Our starting design is a 123-residue nanobody that sits against a RidA family protein from Clostridia, with its CDR2 loop along a strand near the target's N-terminus and its CDR3 loop at the end of a neighbouring helix. Every structure and binding outcome here is computed; nothing has been measured.

Here is the target: MEIQRFDKRPGCSRVVIHNHVAYFTGHVAAGKQPTLREQGEAVLKRYDELFERFGLKKENILYSNAYVQDISKYKEEFEPIFNEWCGTENAPAGVTVQALCADPDYLLELALIVATD

And here is the starting binder: QVQLVESGGGLVQAGGSLRLSCAASESISSINVMGWFRQAPGPEREFVATIDLKDGDTYYRNSVKGRFTISRDNAKNTVYLQMNNMKPEDTAVYYCAASRGKVSFSPKPYDYWGQGTQVTVSS

Here is the predicted structure of the unmutated complex.
């Protein structure tokens, strides 16, 4: 099947779709809110907009890559809102690790892989 | 105000071909995306094909890939949908749509719509 790229910039596409799978670039909270919970909420709202735009469903999330600046805050501040957002019946595979993002004010970067149908 | 006018609909036998045209009534320099949606009996318009007018990239519903081709003629402000190897499930009213935004598979972000043209595929 053809590889489709959306919102292309030099060296990056926001979304690549191939063989019924959408690969999202990592998303951060542009507003740089002060807490991981607030940045997490902003990132998930951004994904709600993208899911509507591409006709995607949260139950079809295959994999999540979460990069968290301070992993000690993950279980209190992000895990609960992520689990509620995607639902527990069809929870994705994934990984959560501590990492510094390109800008240290970003407390979270989230990349999702989603089935398109 | 941009107006979109579809033409080329009609009746075709299964396995046959049909070409739809969508002409914009005026300059479309602010329009970034044009494409086609269709509506069979039922409430929802489904995505068929779109073209990004800035870079020429094309996007298709999976069920029509390899059978349908979207193209454009910038000189005429016109977008075409070539439909080959048509099937009864392609029967629908086909709507041309245009947007000032980004490519979307959802009808909601599209600002301008034609009145639709009926396509009927007989078995």
């Amino acid at each position: 099947m053809e590889i489709q790229r959306f919102d292309k910039r030099p060296g990056c596409s926001r979304v690549v779709i191939h063989n019924h799978v959408a690969y999202f670039t990592g998303h951060v909270a542009a507003g740089k809110q002060p807490t991981l919970r607030e940045q997490g909420e902003a990132v998930l709202k951004r994904y709600d907009e993208l899911f509507e735009r591409f006709g995607l469903k949260k139950e079809n999330i295959l994999y999540s890559n979460a990069y968290v600046q301070d992993i000690s805050k993950y279980k209190e501040e992000f895990e609960p809102i992520f689990n509620e957002w995607c639902g527990t019946e069809n929870a994705p595979a994934g990984v959560t690790v501590q990492a510094l993002c390109a800008d240290p004010d970003y407390l979270l970067e989230l990349a999702l892989i989603v089935a398109t149908d | 105000q941009v107006q979109l006018v579809e033409s080329g609909g009609g009746l075709v036998q299964a396995g046959g071909s049909l070409r739809l045209s969508c002409a914009a009534s005026e300059s479309i320099s602010s329009i970034n995306v044009m494409g086609w949606f269709r509506q069979a009996p039922g409430p929802e318009r489904e995505f068929v094909a779109t073209i990004d007018l800035k870079d020429g990239d094309t996007y298709y519903r999976n069920s029509v890939k390899g059978r349908f081709t979207i193209s454009r003629d910038n000189a005429k402000n016109t977008v075409y949908l070539q439909m080959n190897n048509m099937k009864p499930e392609d029967t629908a009213v086909y709507y041309c749509a245009a947007s000032r935004g980004k490519v979307s598979f959802s009808p909601k972000p599209y600002d301008y719509w034609g009145q639709g043209t009926q396509v009927t595929v007989s078995s």

Numbering is sequential along each chain, with no antibody scheme. In CDR2, Asp55 and Asp57 form salt bridges with target Lys8, while Tyr59 lies against target Gln4 and Phe6. In CDR3, Val103 and Phe105 also meet Phe6, and their backbones hydrogen-bond to target Arg53. Binder Lys102 and Lys108 pair with target Asp7 and Glu52. Each design changes the best design so far, and only improvements carry forward.

We begin with lysine 102 to glutamine, valine 103 to tyrosine and serine 106 to aspartate. One would expect this design to bind more weakly than the start. It cannot be placed reliably on the target. Glutamine lacks the charge that pairs with target Asp7, though any of the swaps could be responsible.

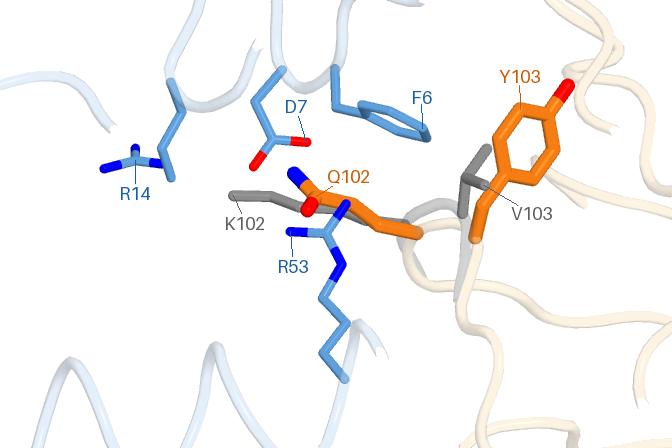
Lysine 102 to glutamine and valine 103 to tyrosine are overlaid on the earlier pose, old side chains gray, new ones orange, and target Phe6, Asp7, Arg14 and Arg53 blue. Throughout, dashed lines are the polar contacts of just the one model drawn; the text follows the consensus of the predictions, so the two can differ.

With tyrosine 59 to glutamate, serine 104 to glycine and serine 106 to threonine, the interaction is predicted to be disfavoured. No clear pose emerges. Tyr59 covers target Gln4 and Phe6 and hydrogen-bonds to the Arg5 backbone, and a carboxylate is probably a poor substitute beside an aromatic ring.

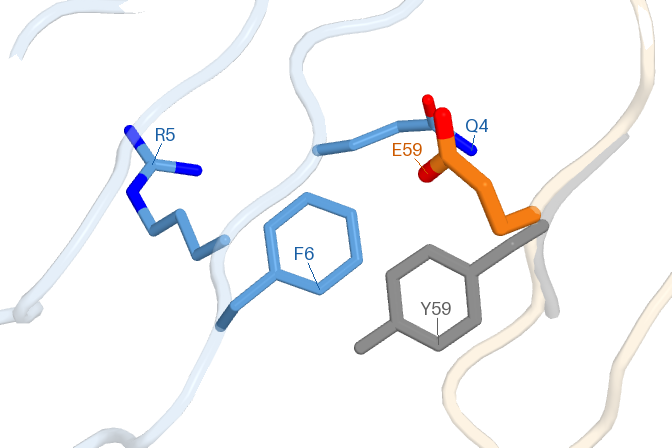
Tyrosine 59 to glutamate is overlaid on the earlier pose beside target Gln4, Arg5 and Phe6.

After valine 103 to tyrosine alone, predicted binding is weaker. Valine rests against target Phe6, whereas the variant's placement is uncertain. The larger ring may not suit the loop as it stands, but the contacts don't tell us why.

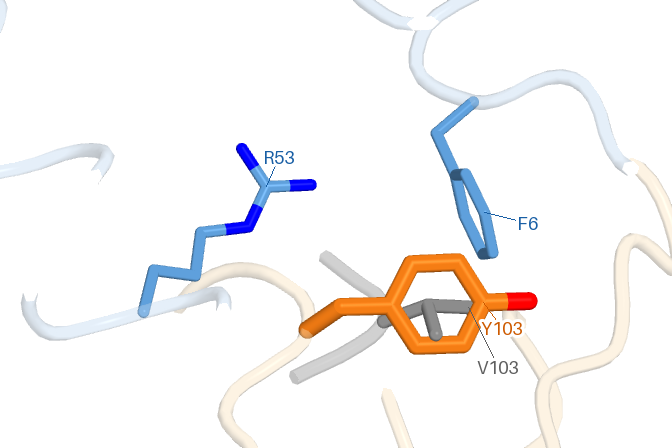
Valine 103 to tyrosine appears beside target Phe6 and Arg53.

Phenylalanine 105 to leucine is computed to be strongly favourable. Like phenylalanine, leucine nestles against target Phe6 and Phe54 and bonds backbone to backbone with Arg53. Binder Ser106 gains a hydrogen bond to the backbone of target Glu52, while Asp55 loses its bridge to target Lys8. Perhaps the smaller hydrophobic side chain lets the loop settle against the helix. This becomes the best design so far.

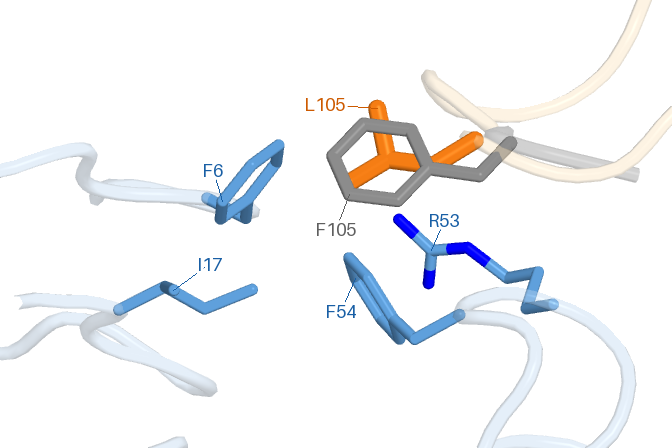
Phenylalanine 105 to leucine appears among target Phe6, Ile17, Arg53 and Phe54.

Given tyrosine 59 to threonine, serine 104 to glycine, leucine 105 to lysine and serine 106 to glycine, the design is expected to fall far short of the best design so far. It finds no dependable fit. One plausible cost is burying lysine's charge against target Phe6 and Phe54.

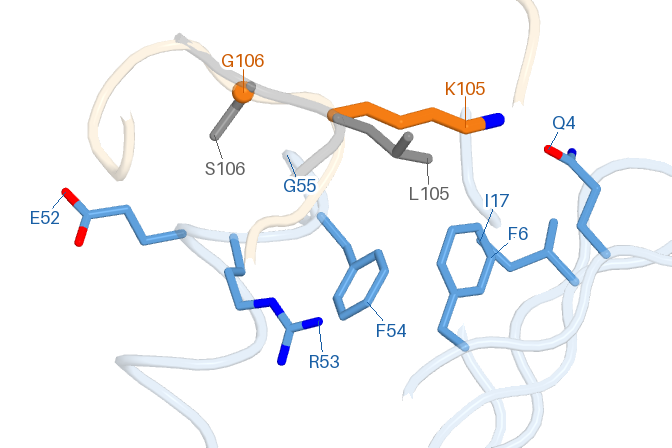
Leucine 105 to lysine and serine 106 to glycine are overlaid on the earlier pose near target Phe6, Glu52 and Phe54.

After aspartate 57 to tryptophan, valine 103 to aspartate, serine 104 to tryptophan and serine 106 to arginine, the binder shows a large predicted loss in affinity. Its position is unresolved. Removing the acid that pairs with target Lys8 and putting one beside target Phe6 could both hurt.

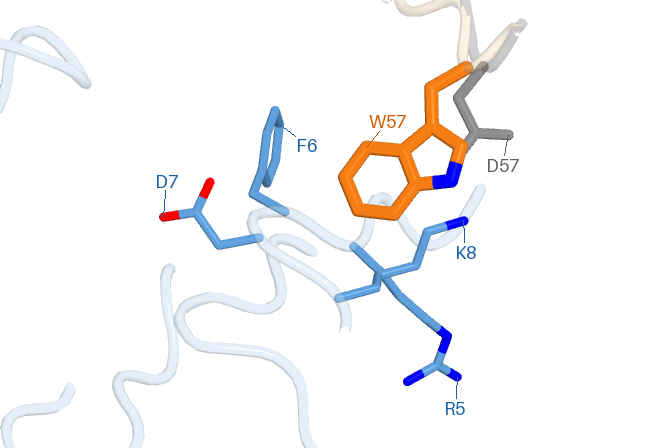
Aspartate 57 to tryptophan is overlaid on the earlier pose near target Asp7 and Lys8.

With isoleucine 31 to leucine, lysine 102 to phenylalanine and proline 109 to alanine, one would expect much weaker binding. Beforehand, Ile31 in CDR1 makes no lasting contact, Lys102 pairs with target Asp7, and Pro109 leans on target Arg53. Without a trustworthy new pose, the cause stays open.

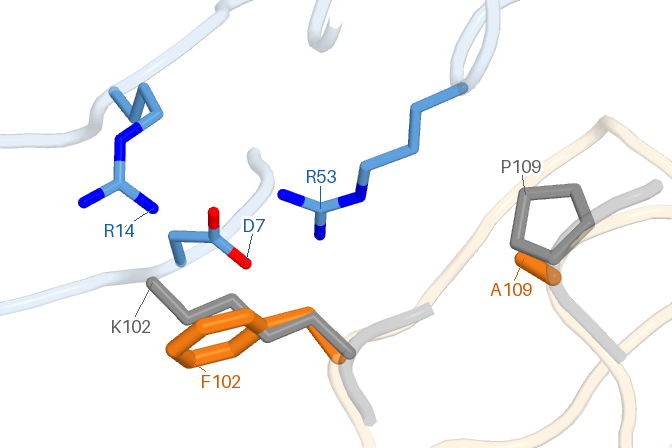
Lysine 102 to phenylalanine and proline 109 to alanine appear with target Asp7, Arg14 and Arg53.

Under aspartate 57 to tyrosine, tyrosine 59 to tryptophan and leucine 105 to isoleucine, the modelled interaction is disfavoured. Isoleucine keeps leucine's contacts, and tryptophan still meets target Phe6, but the hydrogen bond to target Arg5 goes, as do the salt bridges to target Lys8 and Asp7. A new bridge from framework Lys65 to target Glu2 apparently cannot compensate.

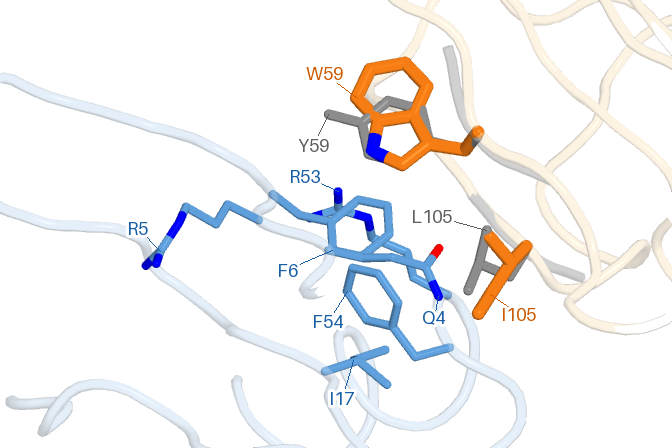
Leucine 105 to isoleucine and tyrosine 59 to tryptophan appear with target Arg5, Phe6 and Phe54.

Predicted binding after lysine 102 to alanine is weaker. Lysine lies along target Asp7 and Arg53, which alanine only grazes. In this setting, the packing and the Asp7 salt bridge seem to outweigh lysine's repulsion from target Arg14 and Arg53.

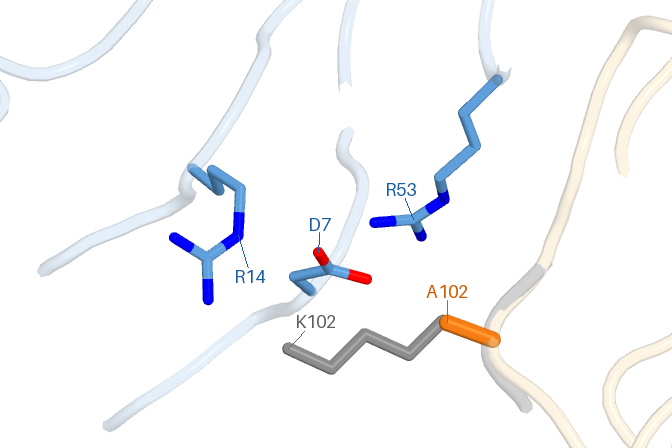
Lysine 102 to alanine appears beside target Asp7, Arg14 and Arg53.

Together, aspartate 57 to serine, tyrosine 59 to aspartate, serine 106 to asparagine and lysine 108 to threonine are computed to be highly unfavourable. No convincing complex forms, possibly because target Lys8 and Glu52 lose their charged partners while Phe6 loses an aromatic neighbour.

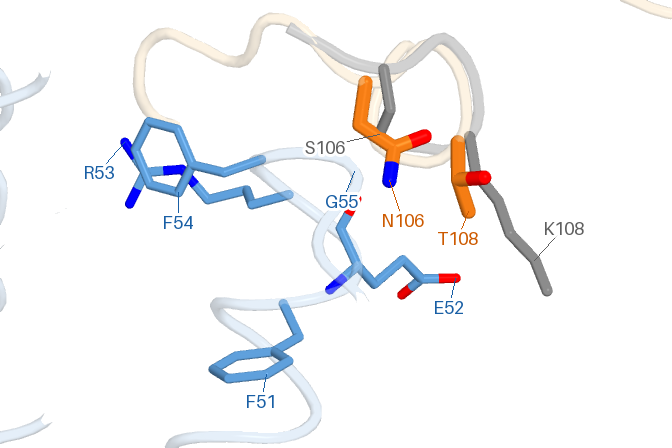
Serine 106 to asparagine and lysine 108 to threonine are overlaid on the earlier pose near target Glu52 and Arg53.

Given aspartate 55 to asparagine, valine 103 to tyrosine and serine 104 to glycine, the design is expected to surpass the best design so far. Asn55 only brushes target Lys8, as aspartate does. Tyr103 keeps valine's contacts with target Phe6 and Arg53, Gly104 gives up serine's hydrogen bond to the Arg53 backbone, and binder Lys65 gains a bridge to target Glu2. Remember that this tyrosine, alone, sets the starting design back. Flexible Gly104 or the smaller Leu105 may now accommodate it, though neither explanation is isolated. All three swaps carry forward.

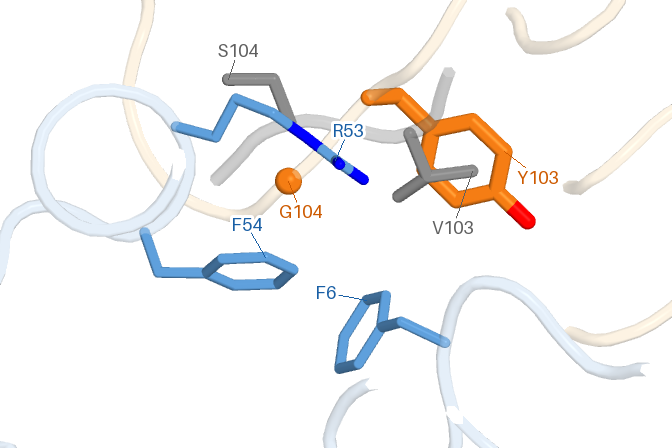
Valine 103 to tyrosine and serine 104 to glycine appear with target Phe6, Arg53 and Phe54.

One would expect tyrosine 59 to histidine to weaken this design's binding. Histidine still touches target Phe6 but loses the packing against Gln4 and the bond to the Arg5 backbone, plausibly because it lacks tyrosine's reach.

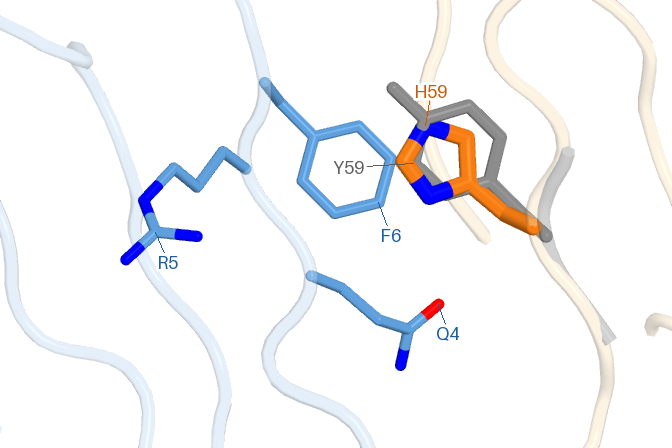
Tyrosine 59 to histidine appears beside target Gln4, Arg5 and Phe6.

With aspartate 57 to tyrosine, tyrosine 103 to isoleucine and leucine 105 to glutamine, the interaction is predicted to be strongly disfavoured. The binder has no settled placement. Losing the charge opposite target Lys8 and bringing a polar amide against target Phe6 are both likely costs.

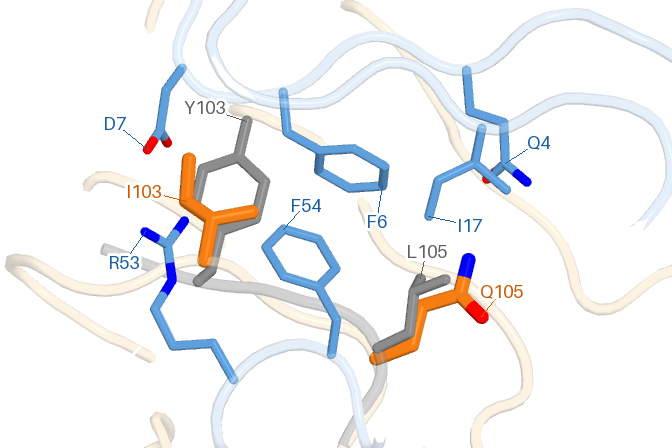
Leucine 105 to glutamine and tyrosine 103 to isoleucine are overlaid on the earlier pose near target Phe6, Ile17 and Phe54.

After asparagine 55 to aspartate, tyrosine 103 to phenylalanine, glycine 104 to serine and leucine 105 to arginine, modelled binding is much weaker. The pose is uncertain. Two swaps merely restore starting residues, and arginine's charge beside target Phe6 is a natural suspect, though unproven.

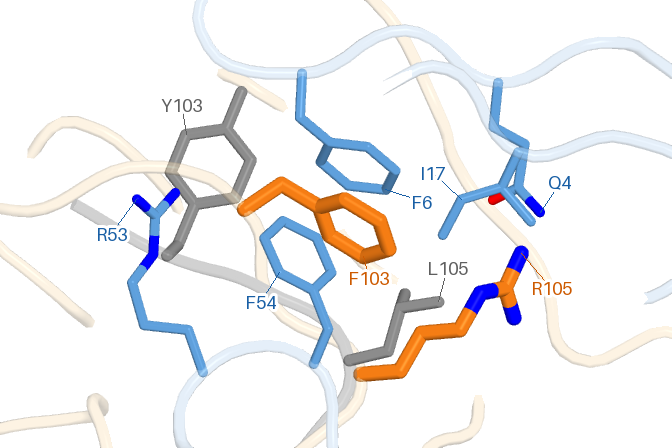
Leucine 105 to arginine and tyrosine 103 to phenylalanine are overlaid on the earlier pose near target Phe6, Ile17 and Phe54.

Combining tyrosine 59 to arginine, glycine 104 to arginine and serine 106 to alanine is computed to be very unfavourable. No reliable arrangement appears. Alanine lacks the hydroxyl that bonds to the target backbone at Glu52 and Arg53, and the added positive charges may repel target Arg5 and Arg53.

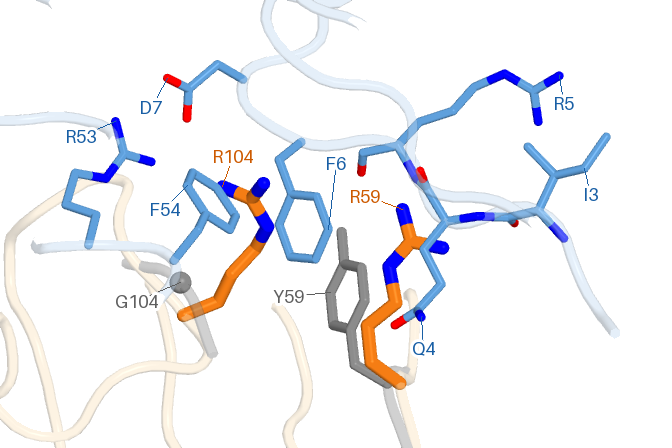
Tyrosine 59 to arginine and glycine 104 to arginine are overlaid on the earlier pose near target Arg5, Phe6 and Arg53.

Given aspartate 57 to tryptophan, tyrosine 103 to threonine and serine 106 to proline, binding is expected to fall far short of the best design so far. We have no firm pose, but proline has neither serine's hydroxyl nor a backbone NH to offer target Glu52 and Arg53, and tryptophan cannot form a salt bridge with target Lys8.

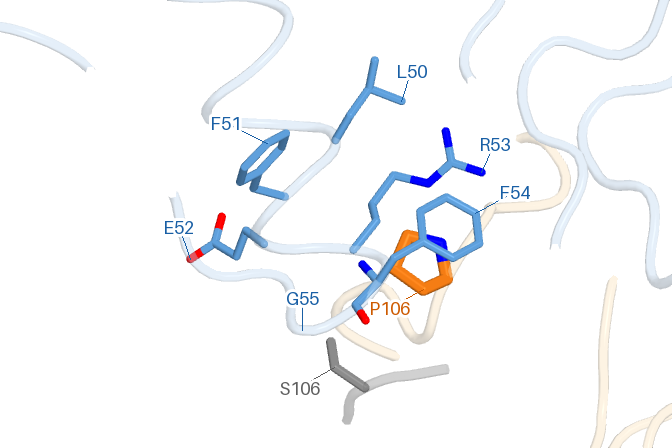
Serine 106 to proline is overlaid on the earlier pose beside target Glu52, Arg53 and Phe54.

After asparagine 55 to glycine, aspartate 57 to lysine, tyrosine 59 to histidine and serine 106 to glycine, predicted affinity drops sharply. The complex is poorly defined. Lys57 would face a like charge in target Lys8, and Gly106 has no side chain to bond to the helix end.

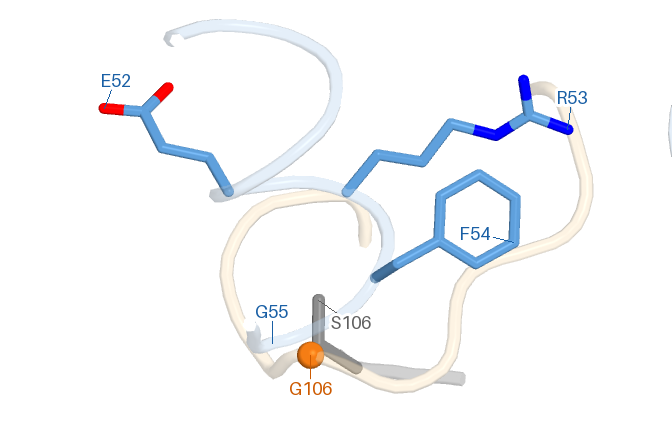
Serine 106 to glycine appears beside target Glu52, Arg53, Phe54 and Gly55.

With valine 33 to alanine, tyrosine 59 to histidine, lysine 102 to alanine and proline 109 to alanine, one would expect tighter binding. His59 lies against target Gln4 and Phe6, trading tyrosine's hydrogen bond to Arg5 for one to Gln4. Ala102 gives up the bridge to target Asp7 but removes a like charge near target Arg14. Both it and Ala109 keep contact with target Arg53, and Ser106 exchanges one hydrogen bond to that residue for packing. Position 33, in CDR1, makes no consistent contact either way. The swaps at 59 and 102 each lose alone in earlier designs, so context seems to matter in ways the contacts don't fully explain. All four carry forward.

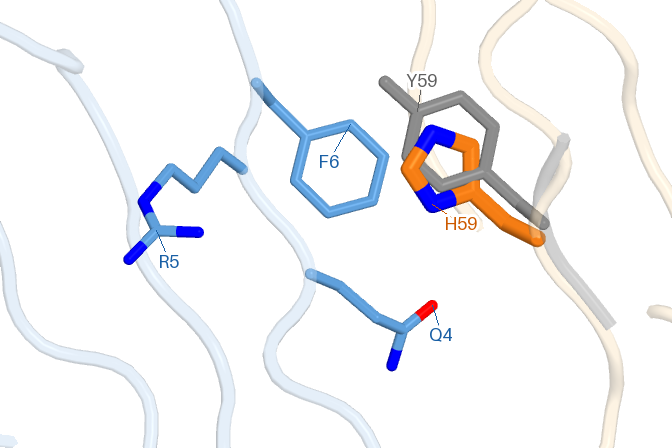
Tyrosine 59 to histidine appears with target Gln4, Arg5 and Phe6.

Under histidine 59 to lysine, alanine 102 to leucine, tyrosine 103 to asparagine and serine 106 to leucine, the interaction is predicted to be heavily disfavoured. The binder cannot be placed with confidence, perhaps because two rings leave target Phe6 and the hydroxyl bonding to target Glu52 disappears.

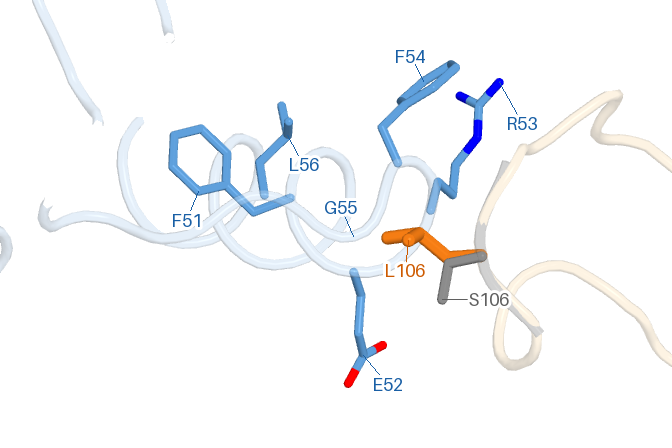
Serine 106 to leucine is overlaid on the earlier pose beside target Glu52, Arg53 and Gly55.

The best design overall therefore carries Ala33, Asn55, His59, Ala102, Tyr103, Gly104, Leu105 and Ala109. It has a confidently modelled interface and is predicted to bind far better than the start.

Here is its sequence: QVQLVESGGGLVQAGGSLRLSCAASESISSINAMGWFRQAPGPEREFVATIDLKNGDTHYRNSVKGRFTISRDNAKNTVYLQMNNMKPEDTAVYYCAASRGAYGLSPKAYDYWGQGTQVTVSS

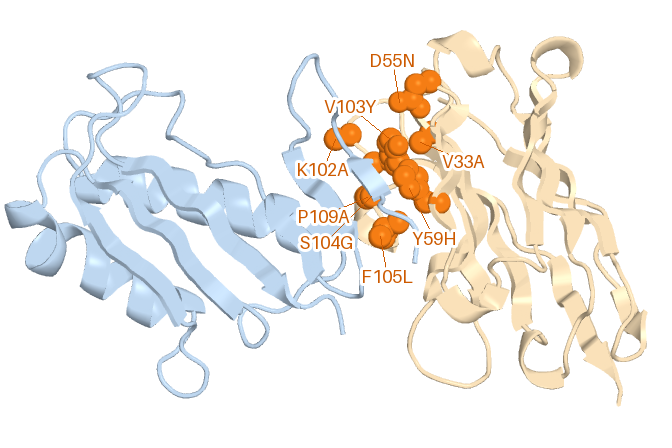
The whole final complex shows the target in pale blue, the binder in pale orange, and side chains changed from the start as orange spheres.

So what does this target want? The predictions favour uncharged packing around its Phe6, with a ring that can hydrogen-bond at binder position 59, valine or tyrosine at 103 depending on its neighbours, and leucine at 105, which also reaches target Phe54 and is the one gain traced to a single swap. At the helix end, they favour backbone bonds from 103, 105 and 106 to target Arg53, with serine at 106 reaching the Glu52 backbone. Around the edge, Asp57 pairs with target Lys8, Lys65 pairs with target Glu2, and Lys108 rests against target Glu52. Alanines at 102 and 109 suit Arg53, but win only in combination.

The predictions argue against charge at 59, polar or charged side chains at 105, and replacing Asp57 or Ser106. Those warnings all come from designs with several swaps, so treat them as trends, and judge each swap together with its neighbours.